Designing a nanobody against archaeal elongation factor 1-beta

A phenylalanine sits in a short loop of elongation factor 1-beta from Euryarchaeota, between strands bearing greasy side chains. This translation factor is our target, and the binder is a nanobody.

Target sequence: MGRVAATIKIMPKDPDVDMDKLKDEIKKMIPKGVELKNFDVKPIAFGLMALYALFVMEDKEGGTEDIERAISRLEDVESVMVESVGLI

Starting nanobody: QVQLQESGGGLVQAGGSLRLSCAASGTIFSILAQGWYRQAPGKEREFVATITKRGKIQYADSVKGRFTISRDNAKNTVYLQMNSLKPEDTAVYYCAVLVSESLGLLYWGQGTQVTVSS

Modelled complex:
């Protein structure tokens, strides 16, 4: 039916986290039926950066929960939040 | 929700010292970083100093060597020791805390005025 675009905000544990390494780790865990469109890295405060990931997936049961859980288990990730979800 | 209480501001002569304190209370959150910003009249709020969860300290270039940030984790309190104060340090100083549960939201204190004369 339709497809869903989701922006996931990923907070690293501290300013020393290698954002390129973090991007590579996320790329390896993308579930079937989910497409990573891009990353954006934005400063937040105090030298900390947030990683924003845009995913596109089929509108199905569970939504973004599987990829949220996978990213949350990464050693360098402090927290994960779905910032927006929309049909496209 | 985090509540922030600043203290220690006031009027001081150039070359003098002040110590600011910021106590955090409220709902228990994981604090990623704590620190200070300041805003002089007619200027944008600017970064002053921070200490991160893992203990990394950073200062704005304009205050390096004069200001020292420290914290007491048992009291959830961050301090700013300001030495060799200059008139250009005159500003409202804001305590700020970055928490993980809010995905990088900053909580701000109401600010404390620091005025350096002469």
């Amino acid at each position: 039916m339709g497809r869903v675009a989701a922006t996931i905000k990923i907070m690293p544990k501290d300013p020393d986290v290698d954002m390129d390494k973090l991007k590579d780790e996320i790329k390896k865990m993308i579930p079937k039926g989910v497409e990573l469109k891009n990353f954006d890295v934005k400063p937040i405060a105090f030298g900390l950066m947030a990683l924003y990931a845009l995913f596109v997936m089929e509108d199905k049961e569970g939504g973004t929960e599987d990829i949220e859980r996978a990213i949350s288990r990464l050693e360098d990730v402090e927290s994960v939040m779905v910032e927006s979800v929309g049909l496209i | 929700q985090v509540q922030l209480q600043e203290s220690g501001g006031g009027l001081v002569q150039a070359g003098g010292s002040l110590r600011l304190s910021c106590a955090a209370s409220g709902t228990i959150f994981s604090i990623l970083a704590q620190g200070w910003y300041r805003q002089a009249p007619g200027k944008e709020r600017e970064f002053v100093a921070t200490i991160t969860k893992r203990g990394k300290i950073q200062y704005a270039d304009s205050v390096k060597g004069r200001f020292t940030i420290s914290r007491d984790n048992a009291k959830n309190t961050v301090y700013l020791q300001m030495n060799s104060l200059k008139p250009e340090d005159t500003a409202v100083y804001y305590c700020a805390v970055l928490v993980s549960e809010s995905l990088g939201l900053l909580y701000w204190g109401q600010g404390t005025q620091v005025t350096v004369s002469s």

Every structure and outcome here is a computed prediction, and none has been checked by experiment. Residues are numbered sequentially along each chain, without an antibody numbering scheme. Mutations are always in the binder, and each design is compared with the incumbent, the best so far. We begin with the starting nanobody, which has no reliable modelled position on the target.

1. How does T50V/G104D alter the way the binder recognises the target? Result: predicted recognition improves, and this design becomes the incumbent. The binder now settles into place, with V50 in CDR2 against the target's F46. Valine replaces threonine's hydroxyl with a methyl, which plausibly suits an aromatic neighbour. D104 in CDR3 makes no consistent contact here, but we cannot divide the credit between mutations made together.

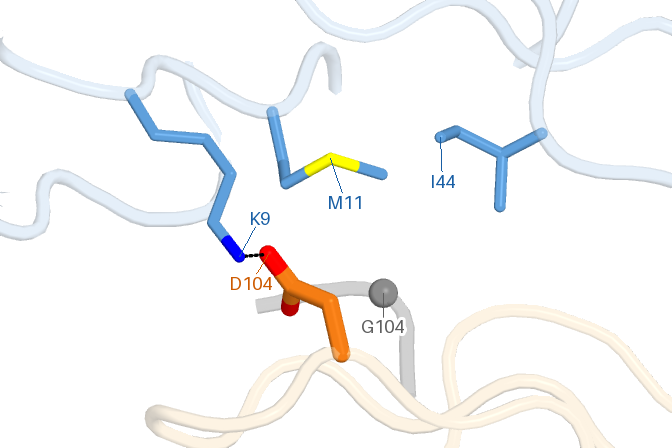
G104D near the target's K9, M11 and I44, with the old side chain gray, the new one orange and target residues blue. In every panel, a dashed line is a polar contact in that particular model; only those that persist from model to model count as bonds in the text.

2. How would L32F change the interaction with the target? Result: it is predicted to strengthen it, so we keep F32. In CDR1, leucine lies against the target's M11 and E78; the broader ring also reaches K13 and L48, probably filling the space better. Other contacts shift too: the binder's S100 gains a hydrogen bond to the target's E78, while its L98 leaves the target's L48.

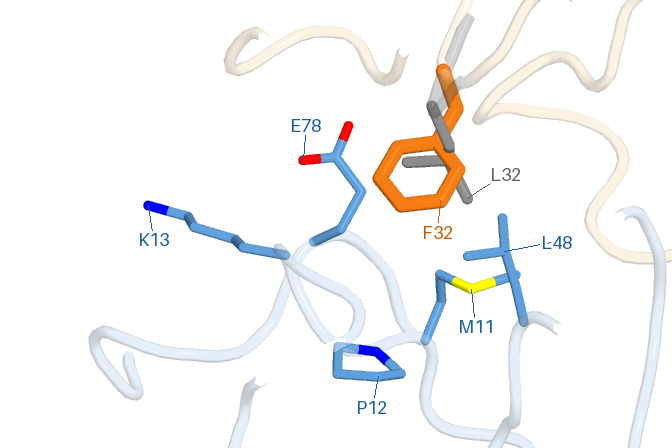
L32F with the target's M11, P12, K13, L48 and E78.

3. If we introduce G35S, should we expect the binder to improve? Result: no, expect a steep decline; the incumbent stays. G35 in CDR1 only grazes the target's F46, yet with serine the model cannot place the binder reliably. Having no side chain, glycine may leave room that the target's ring needs.

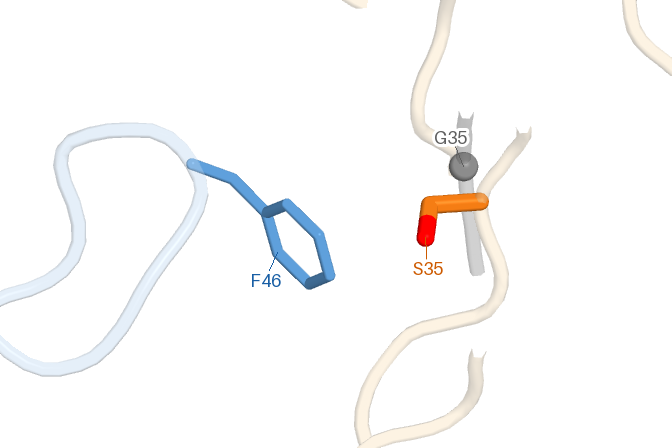
G35S beside the target's F46.

4. What verdict would you give F32R for binding the target? Result: unfavourable; predicted binding goes down, and F32 remains. Arginine keeps contact with the target's M11 and hydrogen-bonds to its S79, but gives up K13, L48 and E78. The binder's S100 also loses its hydrogen bond. New polar contacts, here and in CDR2, apparently cannot repay the loss of the ring's fit.

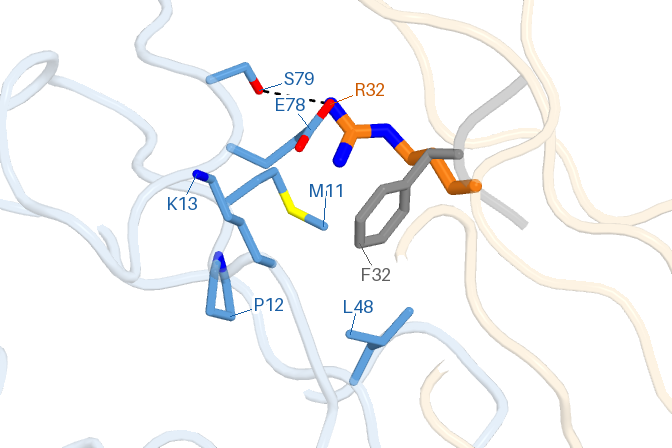
F32R with the target's M11, P12, K13, L48, E78 and S79.

5. Does K53S/R54D bring about stronger predicted binding than the incumbent's? Result: no, it weakens sharply, and we discard the pair. In the incumbent's CDR2, K53 forms a salt bridge with the target's E78, and R54 forms one with its D14, despite lying near the positive K13. The mutant has no dependable pose. Removing both positive charges and adding a negative one probably suits these acidic partners badly.

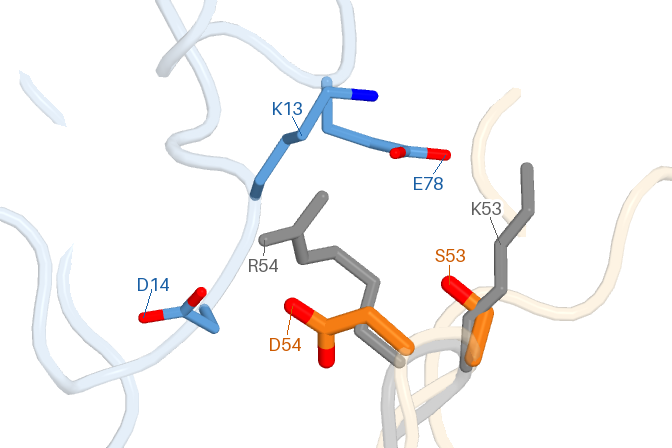
K53S/R54D with the target's K13, D14 and E78.

6. How does V50Y/D104A alter recognition of the target? Result: predicted recognition worsens greatly, and neither mutation is kept. The binder's V50 rests against the target's F46, while its D104 just brushes the target's K9; after the change, no convincing complex emerges. Tyrosine may crowd F46, although losing the negative charge near K9 could also matter.

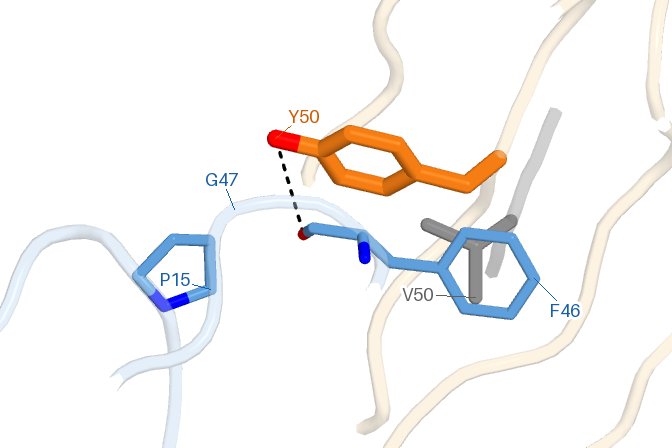
V50Y with the target's P15, F46 and G47.

7. How would V50T/R54G change the interaction? Result: it would be expected to weaken it, so the incumbent stands. T50 still meets the target's F46, though with a more polar surface. G54 makes no lasting contact, giving up arginine's salt bridge to the target's D14 and its packing against K13 and D14. Either change could account for the decline.

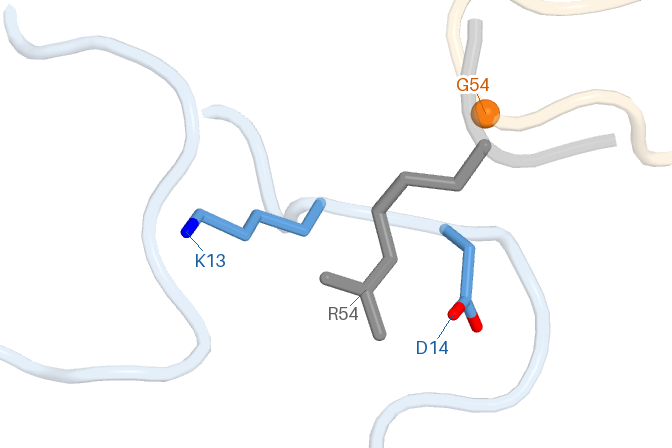
R54G with the target's K13 and D14.

8. If we introduce S102N/L103F, should we expect improvement? Result: yes, a large improvement is expected, and both mutations carry forward. In CDR3, L103 touches the target's K9, M11 and M81. F103 keeps those neighbours and adds I10, I44 and S79, although the backbone hydrogen bond to K9 goes. N102 merely skims the target's M81, where serine had no regular partner. The ring's wider coverage of these strands is the likelier cause, but this design does not isolate it.

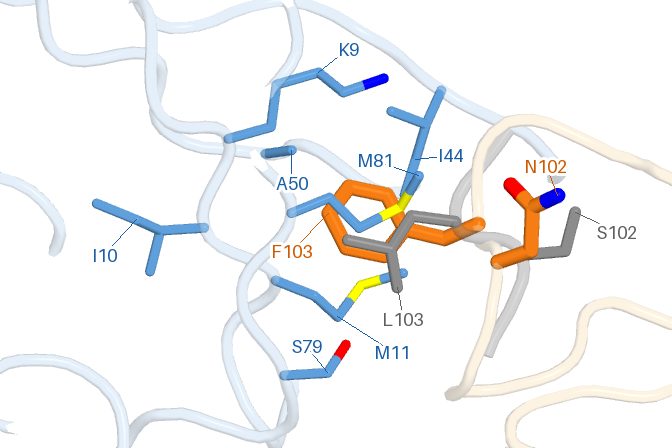
S102N/L103F with the target's K9, I10, M11, I44, A50, S79 and M81.

9. What verdict would you give T52H/R54L? Result: unfavourable; modelled binding goes down, and we set the pair aside. In CDR2, H52 lies against the target's P15 and L48, whereas threonine only grazes D14 and P15. L54, however, hardly reaches the target's K13 and D14 and cannot form arginine's salt bridge. That loss may outweigh the added packing, or histidine may itself fit poorly.

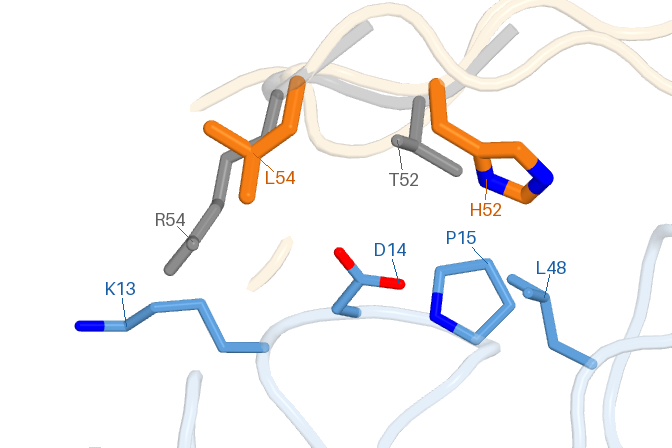
T52H/R54L with the target's K13, D14, P15 and L48.

10. Does K56R/F103S give stronger predicted binding than the incumbent's? Result: no, it is far weaker, and the incumbent holds. R56 in CDR2 does what lysine does, lying along the target's D14 and P15 and pairing with its D16. S103 retains only glancing contact with the target's K9 and M81. The contacts therefore point to the missing ring, whose hydrophobic surface serine cannot replace.

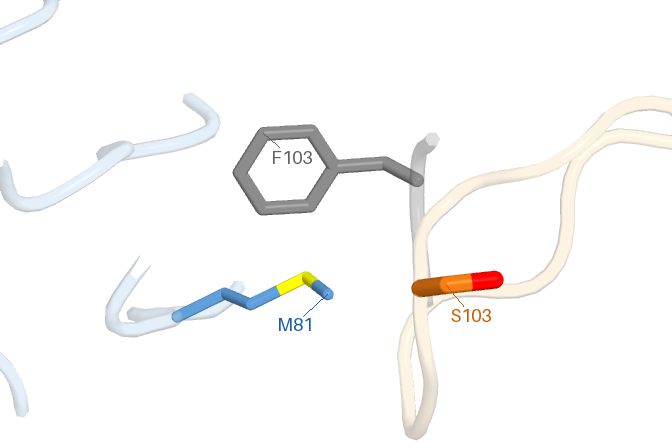
F103S near the target's M81, with the old binder laid onto the new pose.

11. How does F32D alter the way the binder recognises the target? Result: predicted recognition worsens markedly, so F32 stays. Aspartate loses the ring's packing against the target's M11, K13, L48 and E78, and puts a negative charge beside E78. The binder's S100 lets go of E78 as well, and its R54 loses the salt bridge to the target's D14. Repulsion added to lost packing could explain why this fares worse than arginine does.

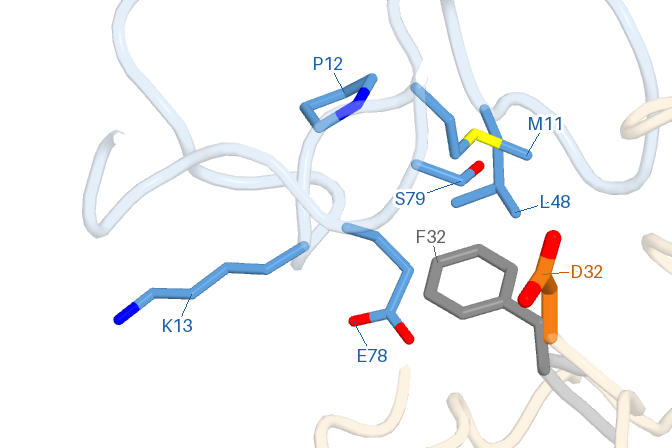
F32D with the target's M11, P12, K13, L48, E78 and S79.

12. How would T52V/Q58L change the interaction? Result: it is predicted to strengthen it, giving us a new incumbent. V52 sits against the target's D14 and L48, where threonine has only light contact with D14 and P15. L58, also in CDR2, lies on the target's P15 as glutamine does. Nearby, the binder's R54 adds a salt bridge to the target's D76, and its K56 packs against D16. Less polar side chains may seat this loop better, though their separate contributions are unknown.

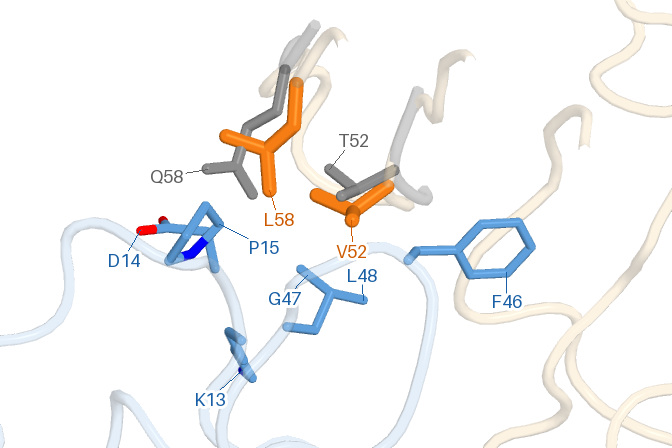
T52V/Q58L with the target's K13, D14, P15, F46, G47 and L48.

13. If we introduce A96M/L98K, should we expect the binder to improve? Result: no, expect a large decline; we keep neither. In CDR3, M96 touches the target's F46 as alanine does, while K98, like leucine, makes only light contacts around the target's I44 and A45. The binder's L106, however, loses its hold on the target's A45 and F46. Extra bulk may displace it, or lysine's charge may be costly in such greasy surroundings.

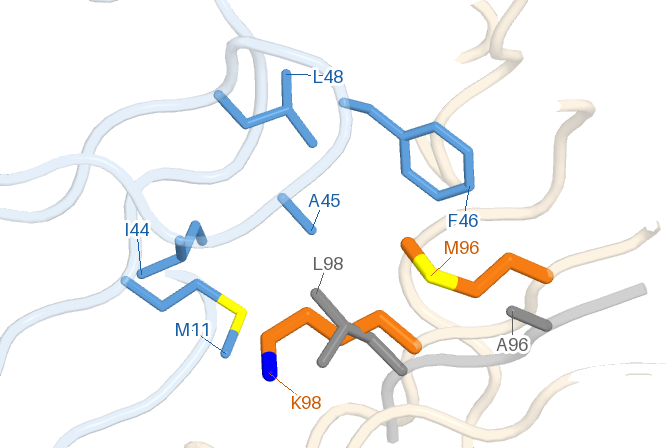
A96M/L98K with the target's M11, I44, A45, F46 and L48.

14. What verdict would you give L58K? Result: neutral; predicted binding is about flat, and L58 is retained. Lysine still lies against the target's P15 and adds a hydrogen bond to the backbone of its G47, with small gains and losses elsewhere. Its hydrocarbon stem can presumably stand in for leucine, while the new bond brings no evident net benefit.

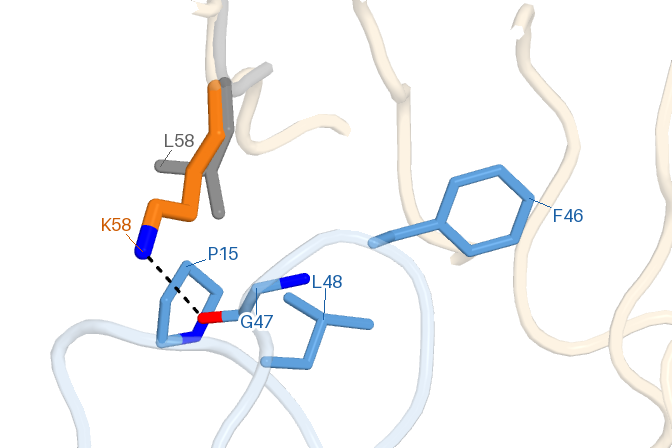
L58K with the target's P15, F46, G47 and L48.

15. Does N102E/L106F bring about stronger predicted binding? Result: no, it falls a long way, and the incumbent is unchanged. E102, like asparagine, scarcely meets the target's M81. L106 in CDR3 contacts the target's A45 and F46, but phenylalanine keeps only A45, and the binder's F103 slips off the target's I44. The larger ring may disturb the loop's fit, though the new charge could contribute too.

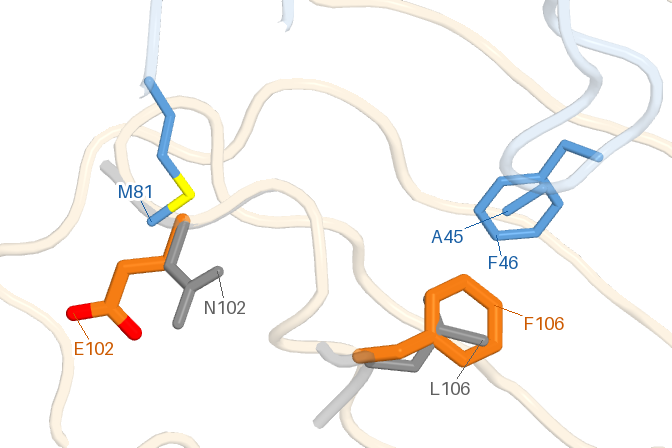
N102E/L106F with the target's A45, F46 and M81.

16. How does F103Y alter recognition of the target? Result: predicted recognition worsens greatly, so F103 remains. Tyrosine hydrogen-bonds to the backbone of the target's K9 and still lies against K9, M11 and S79, but loses I10, I44 and M81. The binder's R54 also loses its salt bridge to the target's D76. Accommodating the hydroxyl seems to move the ring away from its hydrophobic partners.

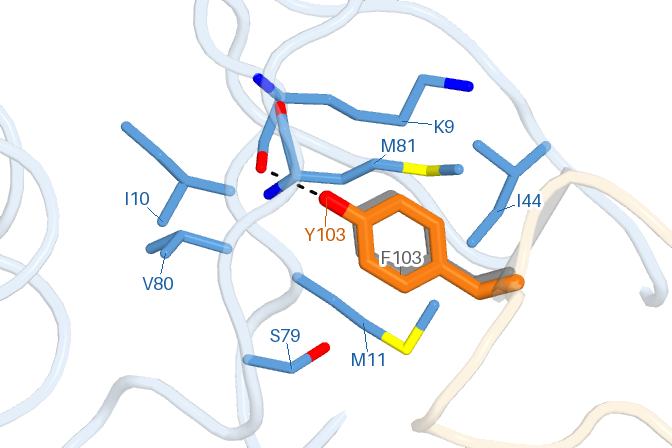
F103Y with the target's K9, I10, M11, I44, S79, V80 and M81.

17. How would R54S/F103Y change the interaction? Result: it would be expected to weaken it, and the pair is dropped. S54 hydrogen-bonds to the target's D14 in place of arginine's salt bridges to D14 and D76. Y103 now hydrogen-bonds to the target's S79 and packs only against M11 and S79. The decline is smaller than with F103Y alone, so arginine at 54 is not an advantage in every setting. The contacts do not clearly explain the difference.

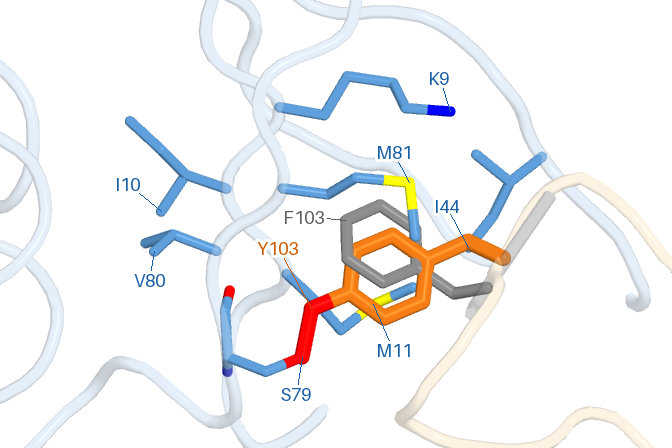
F103Y with the target's K9, I10, M11, I44, S79, V80 and M81.

The best overall is design 12, which carries L32F/T50V/T52V/Q58L/S102N/L103F/G104D. It has a confidently modelled interface and is predicted to bind far better than the starting nanobody.

Final nanobody: QVQLQESGGGLVQAGGSLRLSCAASGTIFSIFAQGWYRQAPGKEREFVAVIVKRGKILYADSVKGRFTISRDNAKNTVYLQMNSLKPEDTAVYYCAVLVSENFDLLYWGQGTQVTVSS

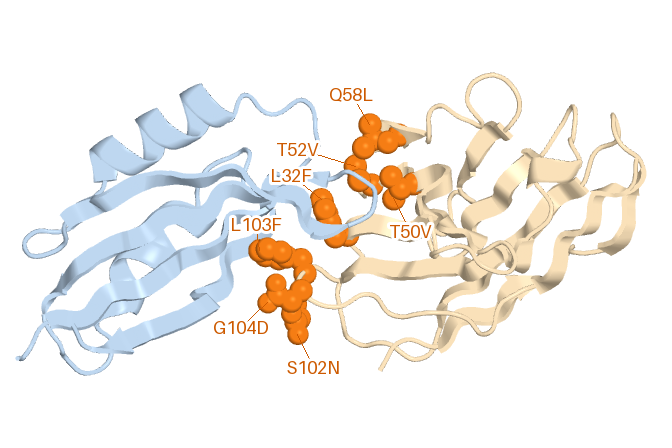
The whole final complex, with the target pale blue, the binder pale orange and side chains that differ from the start as orange spheres.

So what does this target want? The predictions favour a close, largely hydrophobic enclosure for its F46, supplied by the binder's A33, Y37, F47, V50, A96 and L106, with Y37 also hydrogen-bonding to the F46 backbone. They favour glycine at binder position 35, and every design that adds bulk around this enclosure fares much worse, though most carry a second mutation.

They also favour phenylalanine at binder positions 32 and 103, on either side of the target's M11. Avoid charge at 32, and avoid tyrosine or a small polar residue at 103: new hydrogen bonds at these positions do not make up for lost packing.

Around this core, the modelled complex pairs the binder's K53 with the target's E78, R54 with D14 and D76, K56 with D16, and D104 with K9, while the binder's S100 hydrogen-bonds to E78 and S79. The predictions generally favour keeping CDR2 positive toward these acidic residues, although none of its salt bridges is tested alone against an incumbent. Valine suits binder position 52 beside the target's L48, and position 58 accepts either leucine or lysine against the target's P15.